# Side-chain swaps in a minibinder against endoribonuclease YbeY

The target was bacterial endoribonuclease YbeY.

Target sequence: MRVAVANRQRRVRVSAAALRRAALYALRAEGAPRDVELSIAVVDDVAIRALNRRYRGEDRATDVLAFPQAAPHGFSPGLRALGGGQGGVLGDVVLSAQRAAAQAAALGHSTARELALLVIHGVLHLLGYDDTTPAGARRMRARQEALLEALVRRRARPRRGRPRSDARGRRPTAQGAGRR

Starting binder: IKELEKFPKDSPTHLVVALSLLKDGKLSEEEAKEVRELVEKAEKILDKRYGGGKEHKVYSSDDRQ

Predicted starting complex, target first:
Amino acid sequence: MRVAVANRQRRVRVSAAALRRAALYALRAEGAPRDVELSIAVVDDVAIRALNRRYRGEDRATDVLAFPQAAPHGFSPGLRALGGGQGGVLGDVVLSAQRAAAQAAALGHSTARELALLVIHGVLHLLGYDDTTPAGARRMRARQEALLEALVRRRARPRRGRPRSDARGRRPTAQGAGRR
Amino acid sequence: IKELEKFPKDSPTHLVVALSLLKDGKLSEEEAKEVRELVEKAEKILDKRYGGGKEHKVYSSDDRQ
């Protein structure tokens, strides 16, 4: 599995490693073929608005765009028998860092969490999830929430053996921006 | 220009990086000409692939029914 990240904006701090980790987590949890590839672009509102207008006909910024190229409709039995030997480009996920930060602030959670959610959303689309029908939307939302919860729980967990420190304010919260 | 090599030439990410490099204004005139040609080629492919309800639908978090 290969996830490549390009950050083409400087208004919002973004961890390319965290975005790559979220995408890889979603790919593995969904059982994607091991030789799949995808790209993540982090951009500003101007750039994502231009893409949204050009490819969706909506002249406004949005938080995420997913560009599927080849959805692996589940798994080819022949490829699995060959050890999953065919590399495939699933497509691209394009994020607005500005929209993610604004949405995170409005929802009362970290920009990093919002970006992870948007990455998971985009990856599920690249894997063939379709939320344009009510049933599809319910299925995709449920899976997206489960993946985000599991991912956030892994990142929020202290190192093994960390004592409970409720009233002491030890270390910035795991939910805080800049995990250090 | 090396960052472009990380991404498929027919991907939206490649296009975004190429457009960003042109806007930065740090390319030589010859480099900018090459990047503009890459942009033009990428846009043709992407317009055919994703444009106007073509082969592949582009999704956003706003598309829910």

All structures and binding effects described here were predicted by computation rather than measured in a laboratory.

## The target's strands and the binder's loops

Round 1 introduced Thr13Val+Asp24Glu+Gly52Val+His56Tyr. Thr13, in binder helix 2, lay against target Ser39 and Ala41 and hydrogen-bonded to Asp92. Asp24 paired with target Arg8, Gly52 had no steady partner, and His56 met target Gln69. Predicted binding improved, and the variant became the current lead. Val13 added packing on target Ile40 and Asp92, Tyr56 reached target Pro68 and Pro72, and Glu24 kept the salt bridge. Broader nonpolar contact probably helped, although no swap was tested alone.

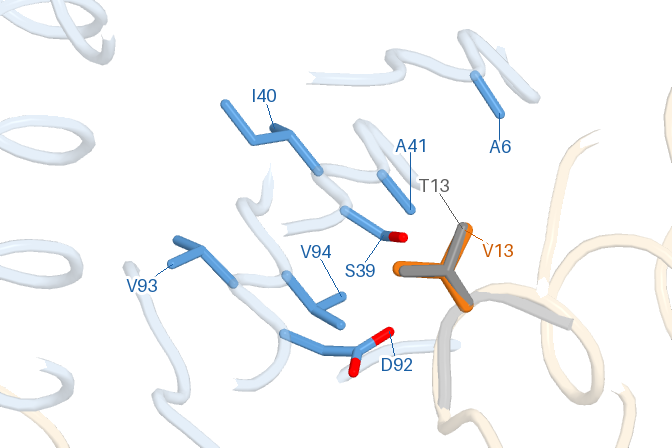
Thr13Val beside target Ser39, Ile40, Ala41 and Asp92, with the old side chain gray, the new one orange and target residues blue. Here and below, any dashes link polar atoms that lie close in one sampled model; the discussion ignores those that don't recur across predictions.

Round 2 applied Glu3Arg+Phe7Leu+Val16Arg+Glu55Val to that lead. Glu3 formed a salt bridge with target Arg8, and Phe7 covered target Ala4, Ala6 and Ser39. Val16 and Glu55 touched target Leu51 and Pro72, respectively. These swaps were expected to weaken the complex greatly, and no reliable binding arrangement emerged. Placing positive charges near target Arg8 and nonpolar Leu51 may have been responsible.

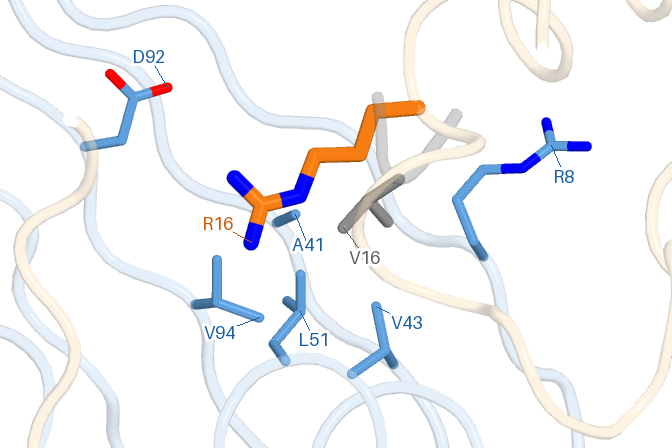
Val16Arg laid onto the earlier pose, near target Arg8, Val43 and Leu51.

Round 3 tested Lys23Trp+Arg64Asp. Lys23 paired with target Asp44, while Arg64, in the binder's tail, sat near the like-charged target Arg141. Carrying both swaps, the binder was impaired in predicted binding relative to the current lead. Trp23 traded the salt bridge for packing on target Val46 and Ala47. Asp64 hydrogen-bonded to target His121 but approached Asp131, perhaps exchanging one repulsion for another.

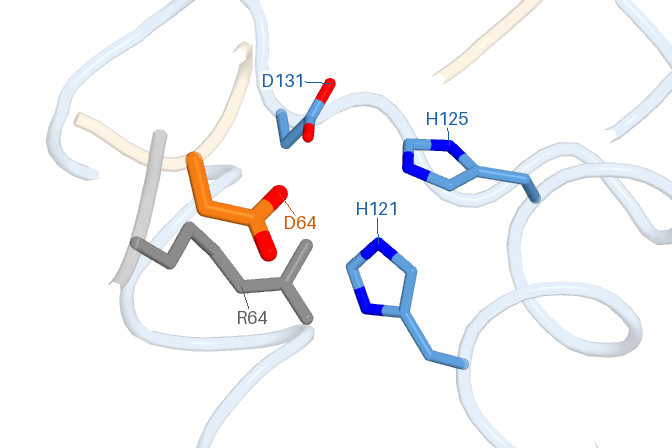
Arg64Asp near target His121, His125 and Asp131, with the old binder laid onto the new pose.

## Around target Tyr55, Phe67 and the strand face

Round 4 combined Phe7His+Pro12Tyr+Asp47Lys+Tyr50Asn. Phe7 rested on the target's strands and Pro12 on target Phe67 and Asp92. Asp47, in helix 3, bonded to target Arg54 and Tyr55, while Tyr50 packed against target Tyr55, Phe67 and Pro68. In terms of predicted binding, this was a large step backward from the current lead. The complex could not be placed with confidence, plausibly because Lys47 would repel target Arg54 and Asn50 could not replace an aromatic ring.

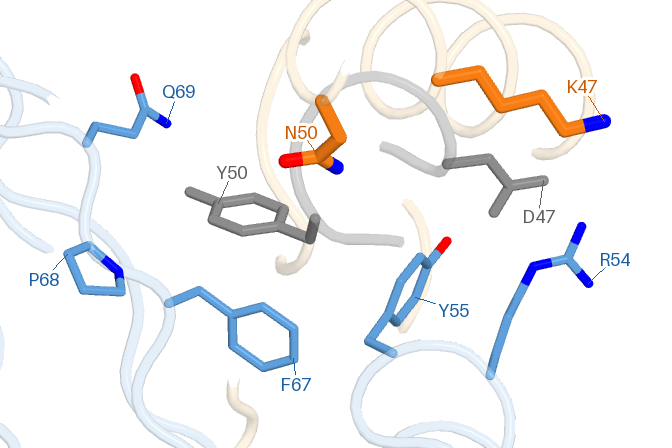
Tyr50Asn and Asp47Lys laid onto the earlier pose, beside target Arg54, Tyr55, Phe67 and Pro68.

Round 5 made Glu3Gln+Phe7Ile+Asp47Ser+Asp62Glu. Glu3, Asp47 and Asp62 formed salt bridges with target Arg8, Arg54 and Arg60, respectively, and Phe7 lay on the strands. The set sharply weakened modelled binding. Glu62 preserved its contacts, but Gln3 offered only a hydrogen bond, Ser47 merely grazed target Tyr55, and Ile7 found no stable partner. Lost charge pairing and aromatic packing were the likely costs.

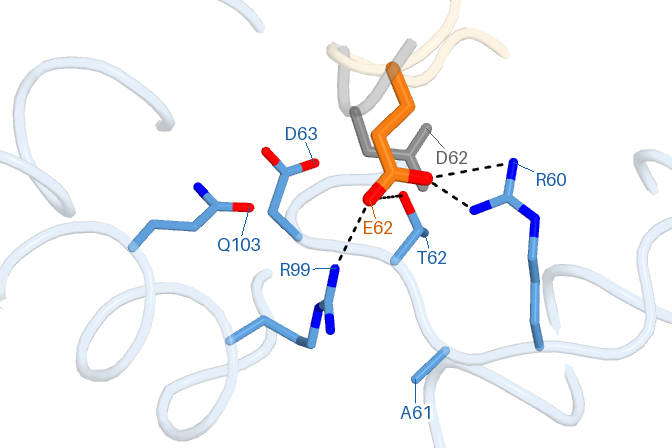
Asp62Glu beside target Arg60, Thr62 and Asp63.

Round 6 examined Val13Thr+Tyr56Lys. Val13 sat on target Ser39, Ile40, Ala41 and Asp92, and Tyr56 on target Pro68, Gln69 and Pro72. Predicted binding held about steady against the current lead, which was retained. Both positions lost some packing, but Thr13 regained a hydrogen bond to target Asp92 and Lys56 bonded to the target's Gln69 backbone. These polar contacts may have compensated.

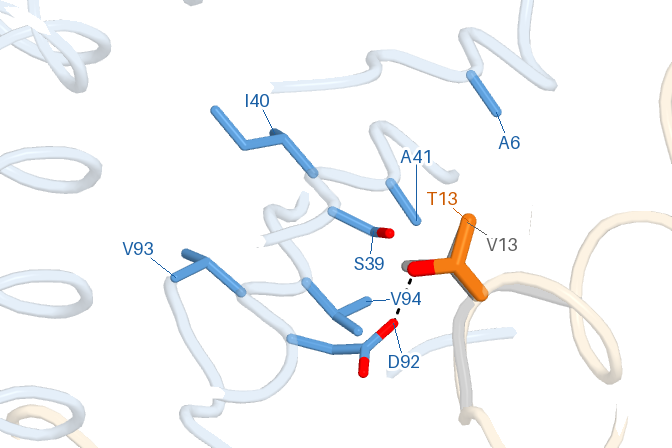
Val13Thr among target Ser39, Ile40, Ala41 and Asp92.

Round 7 paired Leu21Trp+Gln65Ser. Leu21, in helix 2, only brushed target Arg8, whereas the terminal Gln65 packed against and hydrogen-bonded to target Gln103. The pair was expected to weaken the complex substantially. Trp21 remained peripheral, Ser65 lost the target Gln103 contact, and binder Val13 lost its backbone bond to target Asp92. These changes did not fully explain so large a decline.

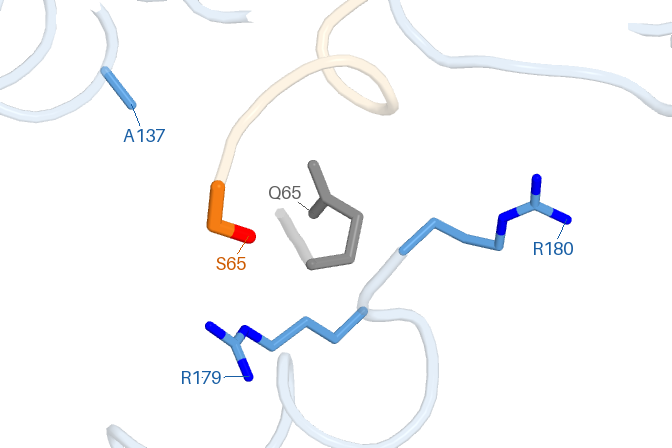
Gln65Ser near target Ala137, Arg179 and Arg180, with the old binder laid onto the new pose.

Round 8 brought Phe7His+Glu43Gln+Asp47Pro+Glu55Met. Phe7 covered the strands, Glu43 and Asp47 both paired with target Arg54, and Glu55 touched target Pro72. With these swaps, the binder was far poorer in computed binding than the current lead. His7 hydrogen-bonded to target Ser39 but left Ala6, Met55 had no lasting contact, and both salt bridges to target Arg54 disappeared. Their loss probably mattered, and proline may also have strained helix 3.

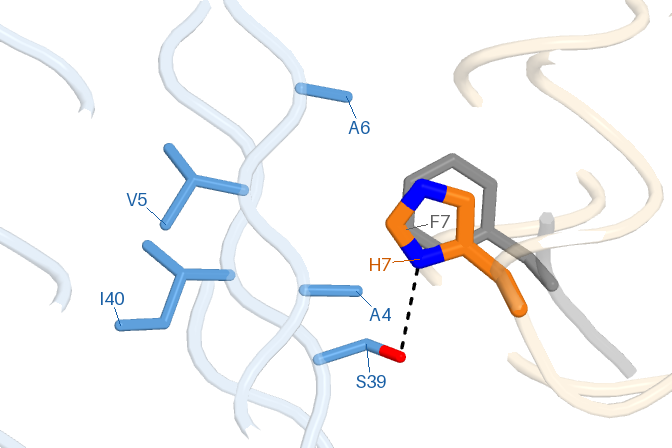
Phe7His against target Ala4, Ala6 and Ser39.

## The binder's tail and the Arg8 edge

Round 9 tested Val17Tyr+Tyr59Asp+Ser61Glu+Asp62Gln. Val17 touched target Arg8. Tyr59 made a backbone hydrogen bond with target Ala66 and packed on Pro68, His125 and Asp130, while Ser61 bonded to target Asp63 and Asp62 to target Arg60. For predicted binding, this was a major setback from the current lead. The binder shifted, and although Tyr17 still met target Arg8, the substituted tail residues made only glancing contacts. Removing the ring and adding acids near target aspartates probably dislodged the tail.

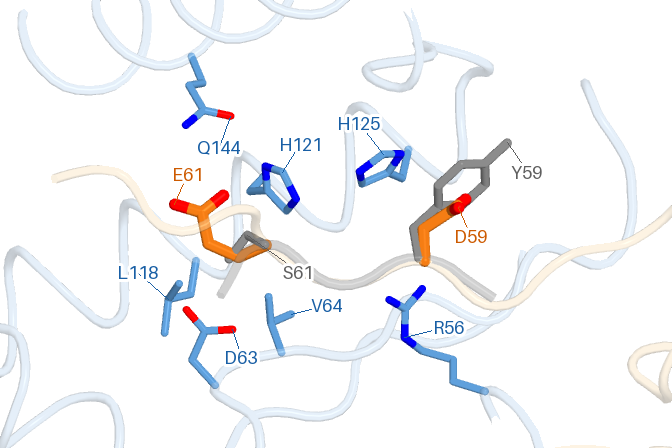
Tyr59Asp and Ser61Glu near target Asp63, Val64, His121 and His125.

Round 10 introduced Val16Asn+Lys23Arg+Leu46Ala+Arg64Tyr. Val16 and Leu46 packed on target Leu51 and Tyr55, respectively, Lys23 paired with target Asp44, and Arg64 lay near target Arg141. The combination severely weakened predicted binding and left no trustworthy pose. A polar residue at 16 and a shortened one at 46 may have stripped nonpolar support from the target helix.

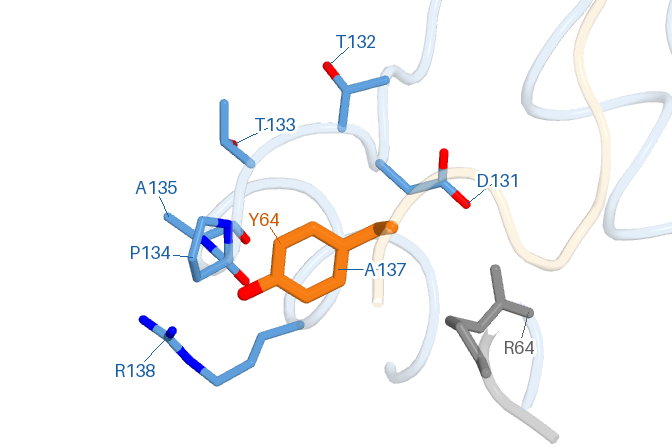
Arg64Tyr laid onto the earlier pose, near target Asp131, Pro134 and Ala137.

Round 11 made Leu15Ser+Ser20His+Glu24Arg+Asp62Glu. Leu15 skimmed target Leu51 and Tyr55, Ser20 and Glu24 both bonded to target Arg8, and Asp62 engaged target Arg60 and Thr62. Modelled binding deteriorated greatly against the current lead. Ser15 and His20 had no steady partners, and Arg24 turned to target Asp44 and Val46. Glu62 kept its salt bridge but approached the like-charged target Glu58. The new contacts apparently could not replace those with target Arg8.

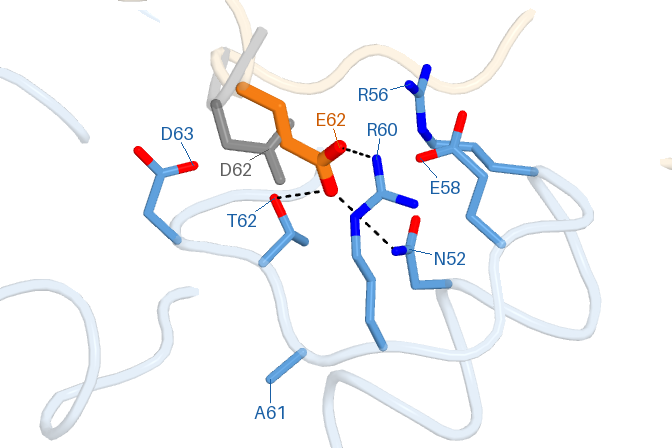
Asp62Glu near target Glu58, Arg60 and Thr62.

Round 12 applied Gly51Lys+Val52Ile+Tyr59Phe+Arg64Thr. Gly51 and Val52 made marginal contact near target Tyr55, Tyr59 lay on target Pro68, His125 and Asp130, and Arg64 neighboured target Arg141. The swaps were expected to leave the complex essentially unchanged, and the current lead stayed. Phe59 lost target Asp130 but kept its other contacts, suggesting that the hydroxyl was dispensable. Thr64 removed a like-charge contact, while Lys51 introduced one with target Arg54, possibly cancelling any benefit.

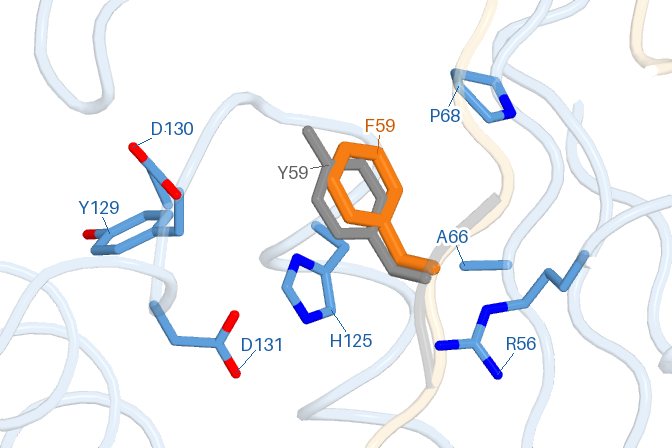
Tyr59Phe beside target Ala66, Pro68, His125 and Asp130.

Round 13 paired Ser28Thr+Arg64Ser. Ser28, in a binder loop, had no steady target contact, and Arg64 still lay close to target Arg141. Carrying this pair, the binder was improved in predicted binding and became the current lead. Thr28 stayed off the interface, Ser64 lightly touched target Asp131, and binder Asp63 gained a salt bridge to target Arg56. A small, neutral residue may have let the tail settle, although the other replacements of Arg64, all in different combinations, had brought no gain.

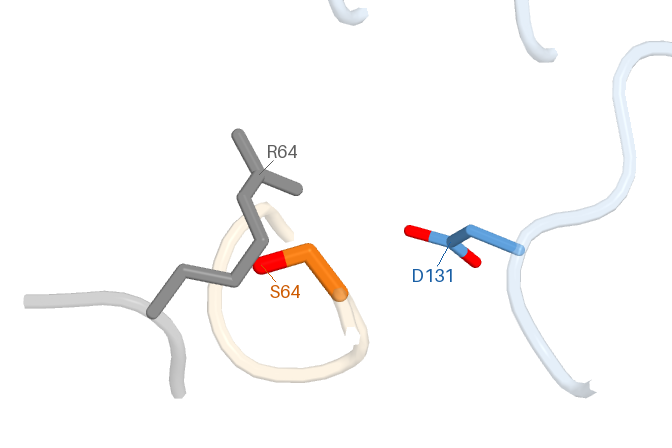
Arg64Ser near target Asp131, with the old binder laid onto the new pose.

## The start of binder helix 2

Round 14 added Pro12Ile+Leu15Met+Leu38Ala+Ala42Leu to the new lead. Pro12 rested on target Phe67 and Asp92, Leu15 skimmed target Leu51 and Tyr55, and Leu38 and Ala42, in helix 3, had no steady target partners. In predicted binding this was an improvement, and the variant became the current lead. Ile12 extended the packing to target Leu51 and Tyr55 and made a backbone hydrogen bond to Asp92. Met15 remained marginal, and residues 38 and 42 stayed off the interface. Fuller packing may have helped, as may changes within the binder.

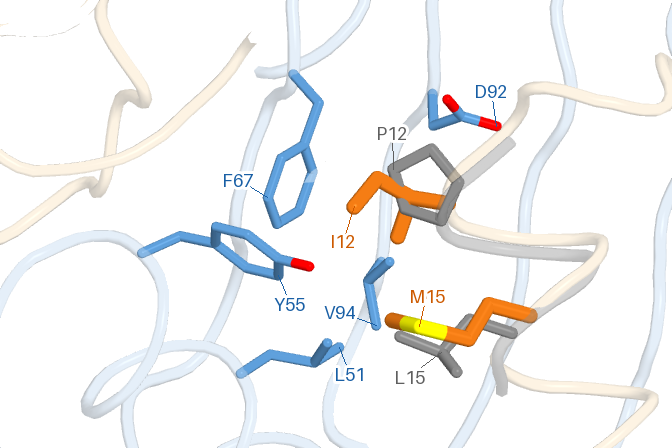
Pro12Ile and Leu15Met beside target Leu51, Tyr55, Phe67 and Asp92.

Round 15 tested Ile12Pro+Val13Thr+Glu55Gln+Tyr56His. Ile12 and Val13 packed around target Asp92, Glu55 grazed target Pro72 and His73, and Tyr56 spanned target Pro68, Gln69 and Pro72. The set greatly weakened computed binding. Pro12 lost target Leu51 and Tyr55, Thr13 lost target Ile40, Gln55 made no steady contact, and His56 no longer packed on the target prolines. Since Thr13 had been tolerated in round 6, the losses may have been cumulative.

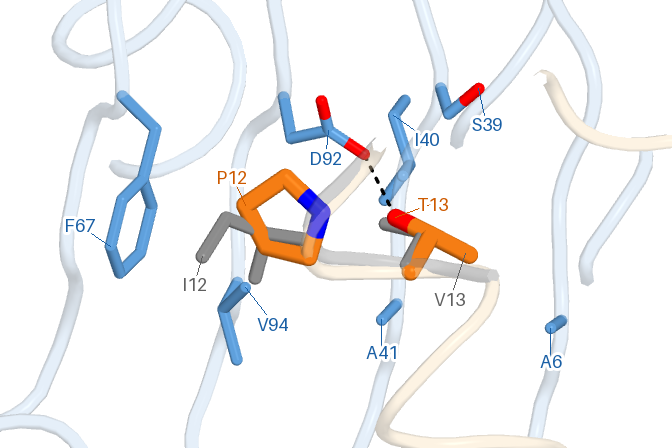
Val13Thr and Ile12Pro near target Ser39, Ile40, Phe67 and Asp92.

Round 16 examined Ile12Pro+His14Tyr. Ile12 touched target Leu51, Tyr55, Phe67 and Asp92, whereas His14 had no steady partner. Predicted binding stayed about level with the current lead, which was kept. Tyr14 remained off the interface and Pro12 again packed less widely, but binder Ser11 recovered a hydrogen bond to target Asp92, perhaps compensating. Position 12 alone therefore seemed unlikely to explain either of the preceding two outcomes.

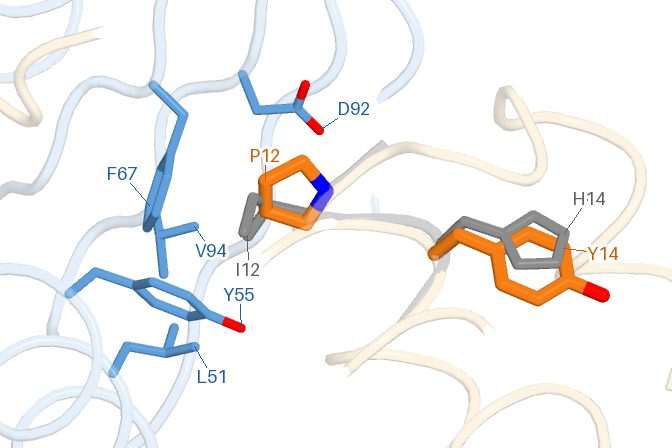
Ile12Pro and His14Tyr, with target Leu51, Tyr55, Phe67 and Asp92.

## The interface as a whole

The best design came from round 14 and carried the swaps of rounds 1, 13 and 14. Its interface was modelled with confidence, and it was predicted to bind far better than the starting binder.

Final binder: IKELEKFPKDSIVHMVVALSLLKEGKLTEEEAKEVREAVEKLEKILDKRYGVGKEYKVYSSDDSQ

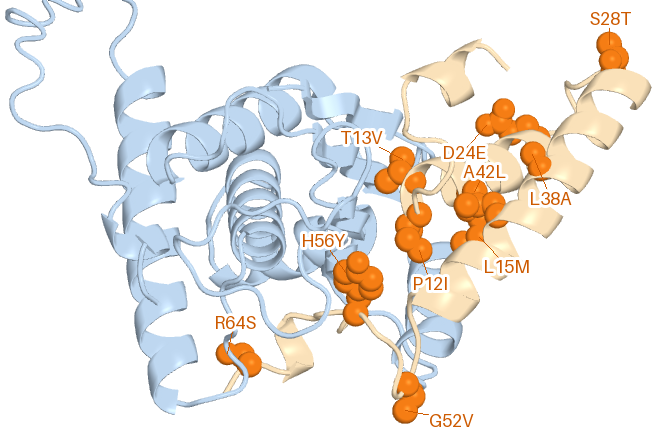
The final complex, with the target pale blue, the binder pale orange and side chains that differ from the start as orange spheres.

Because swaps came in groups, each positional preference remained an inference. The predictions favored nonpolar coverage of the target's strands and the Leu51, Tyr55 and Phe67 patch, supplied by binder Phe7, Ile12, Val13, Val16, Leu46 and Tyr50. Proline at 12 and threonine at 13 were tolerated in separate variants. Aromatic rings suited binder positions 56 and 59, beside target Pro68, although lysine at 56 was also tolerated.

The target's arginines called for acidic partners: binder residues 3 and 24 for Arg8, supported by Ser20; 43 and 47 for Arg54; 62 for Arg60; and 63 for Arg56. In the binder's tail, the predictions favored serine at 61 and 64 and glutamine at 65. They argued against neutralizing or reversing the arginine-facing acids, replacing Phe7 or Tyr50, making position 16 polar, and placing acids at 59, 61 or 64, near the target's own aspartates.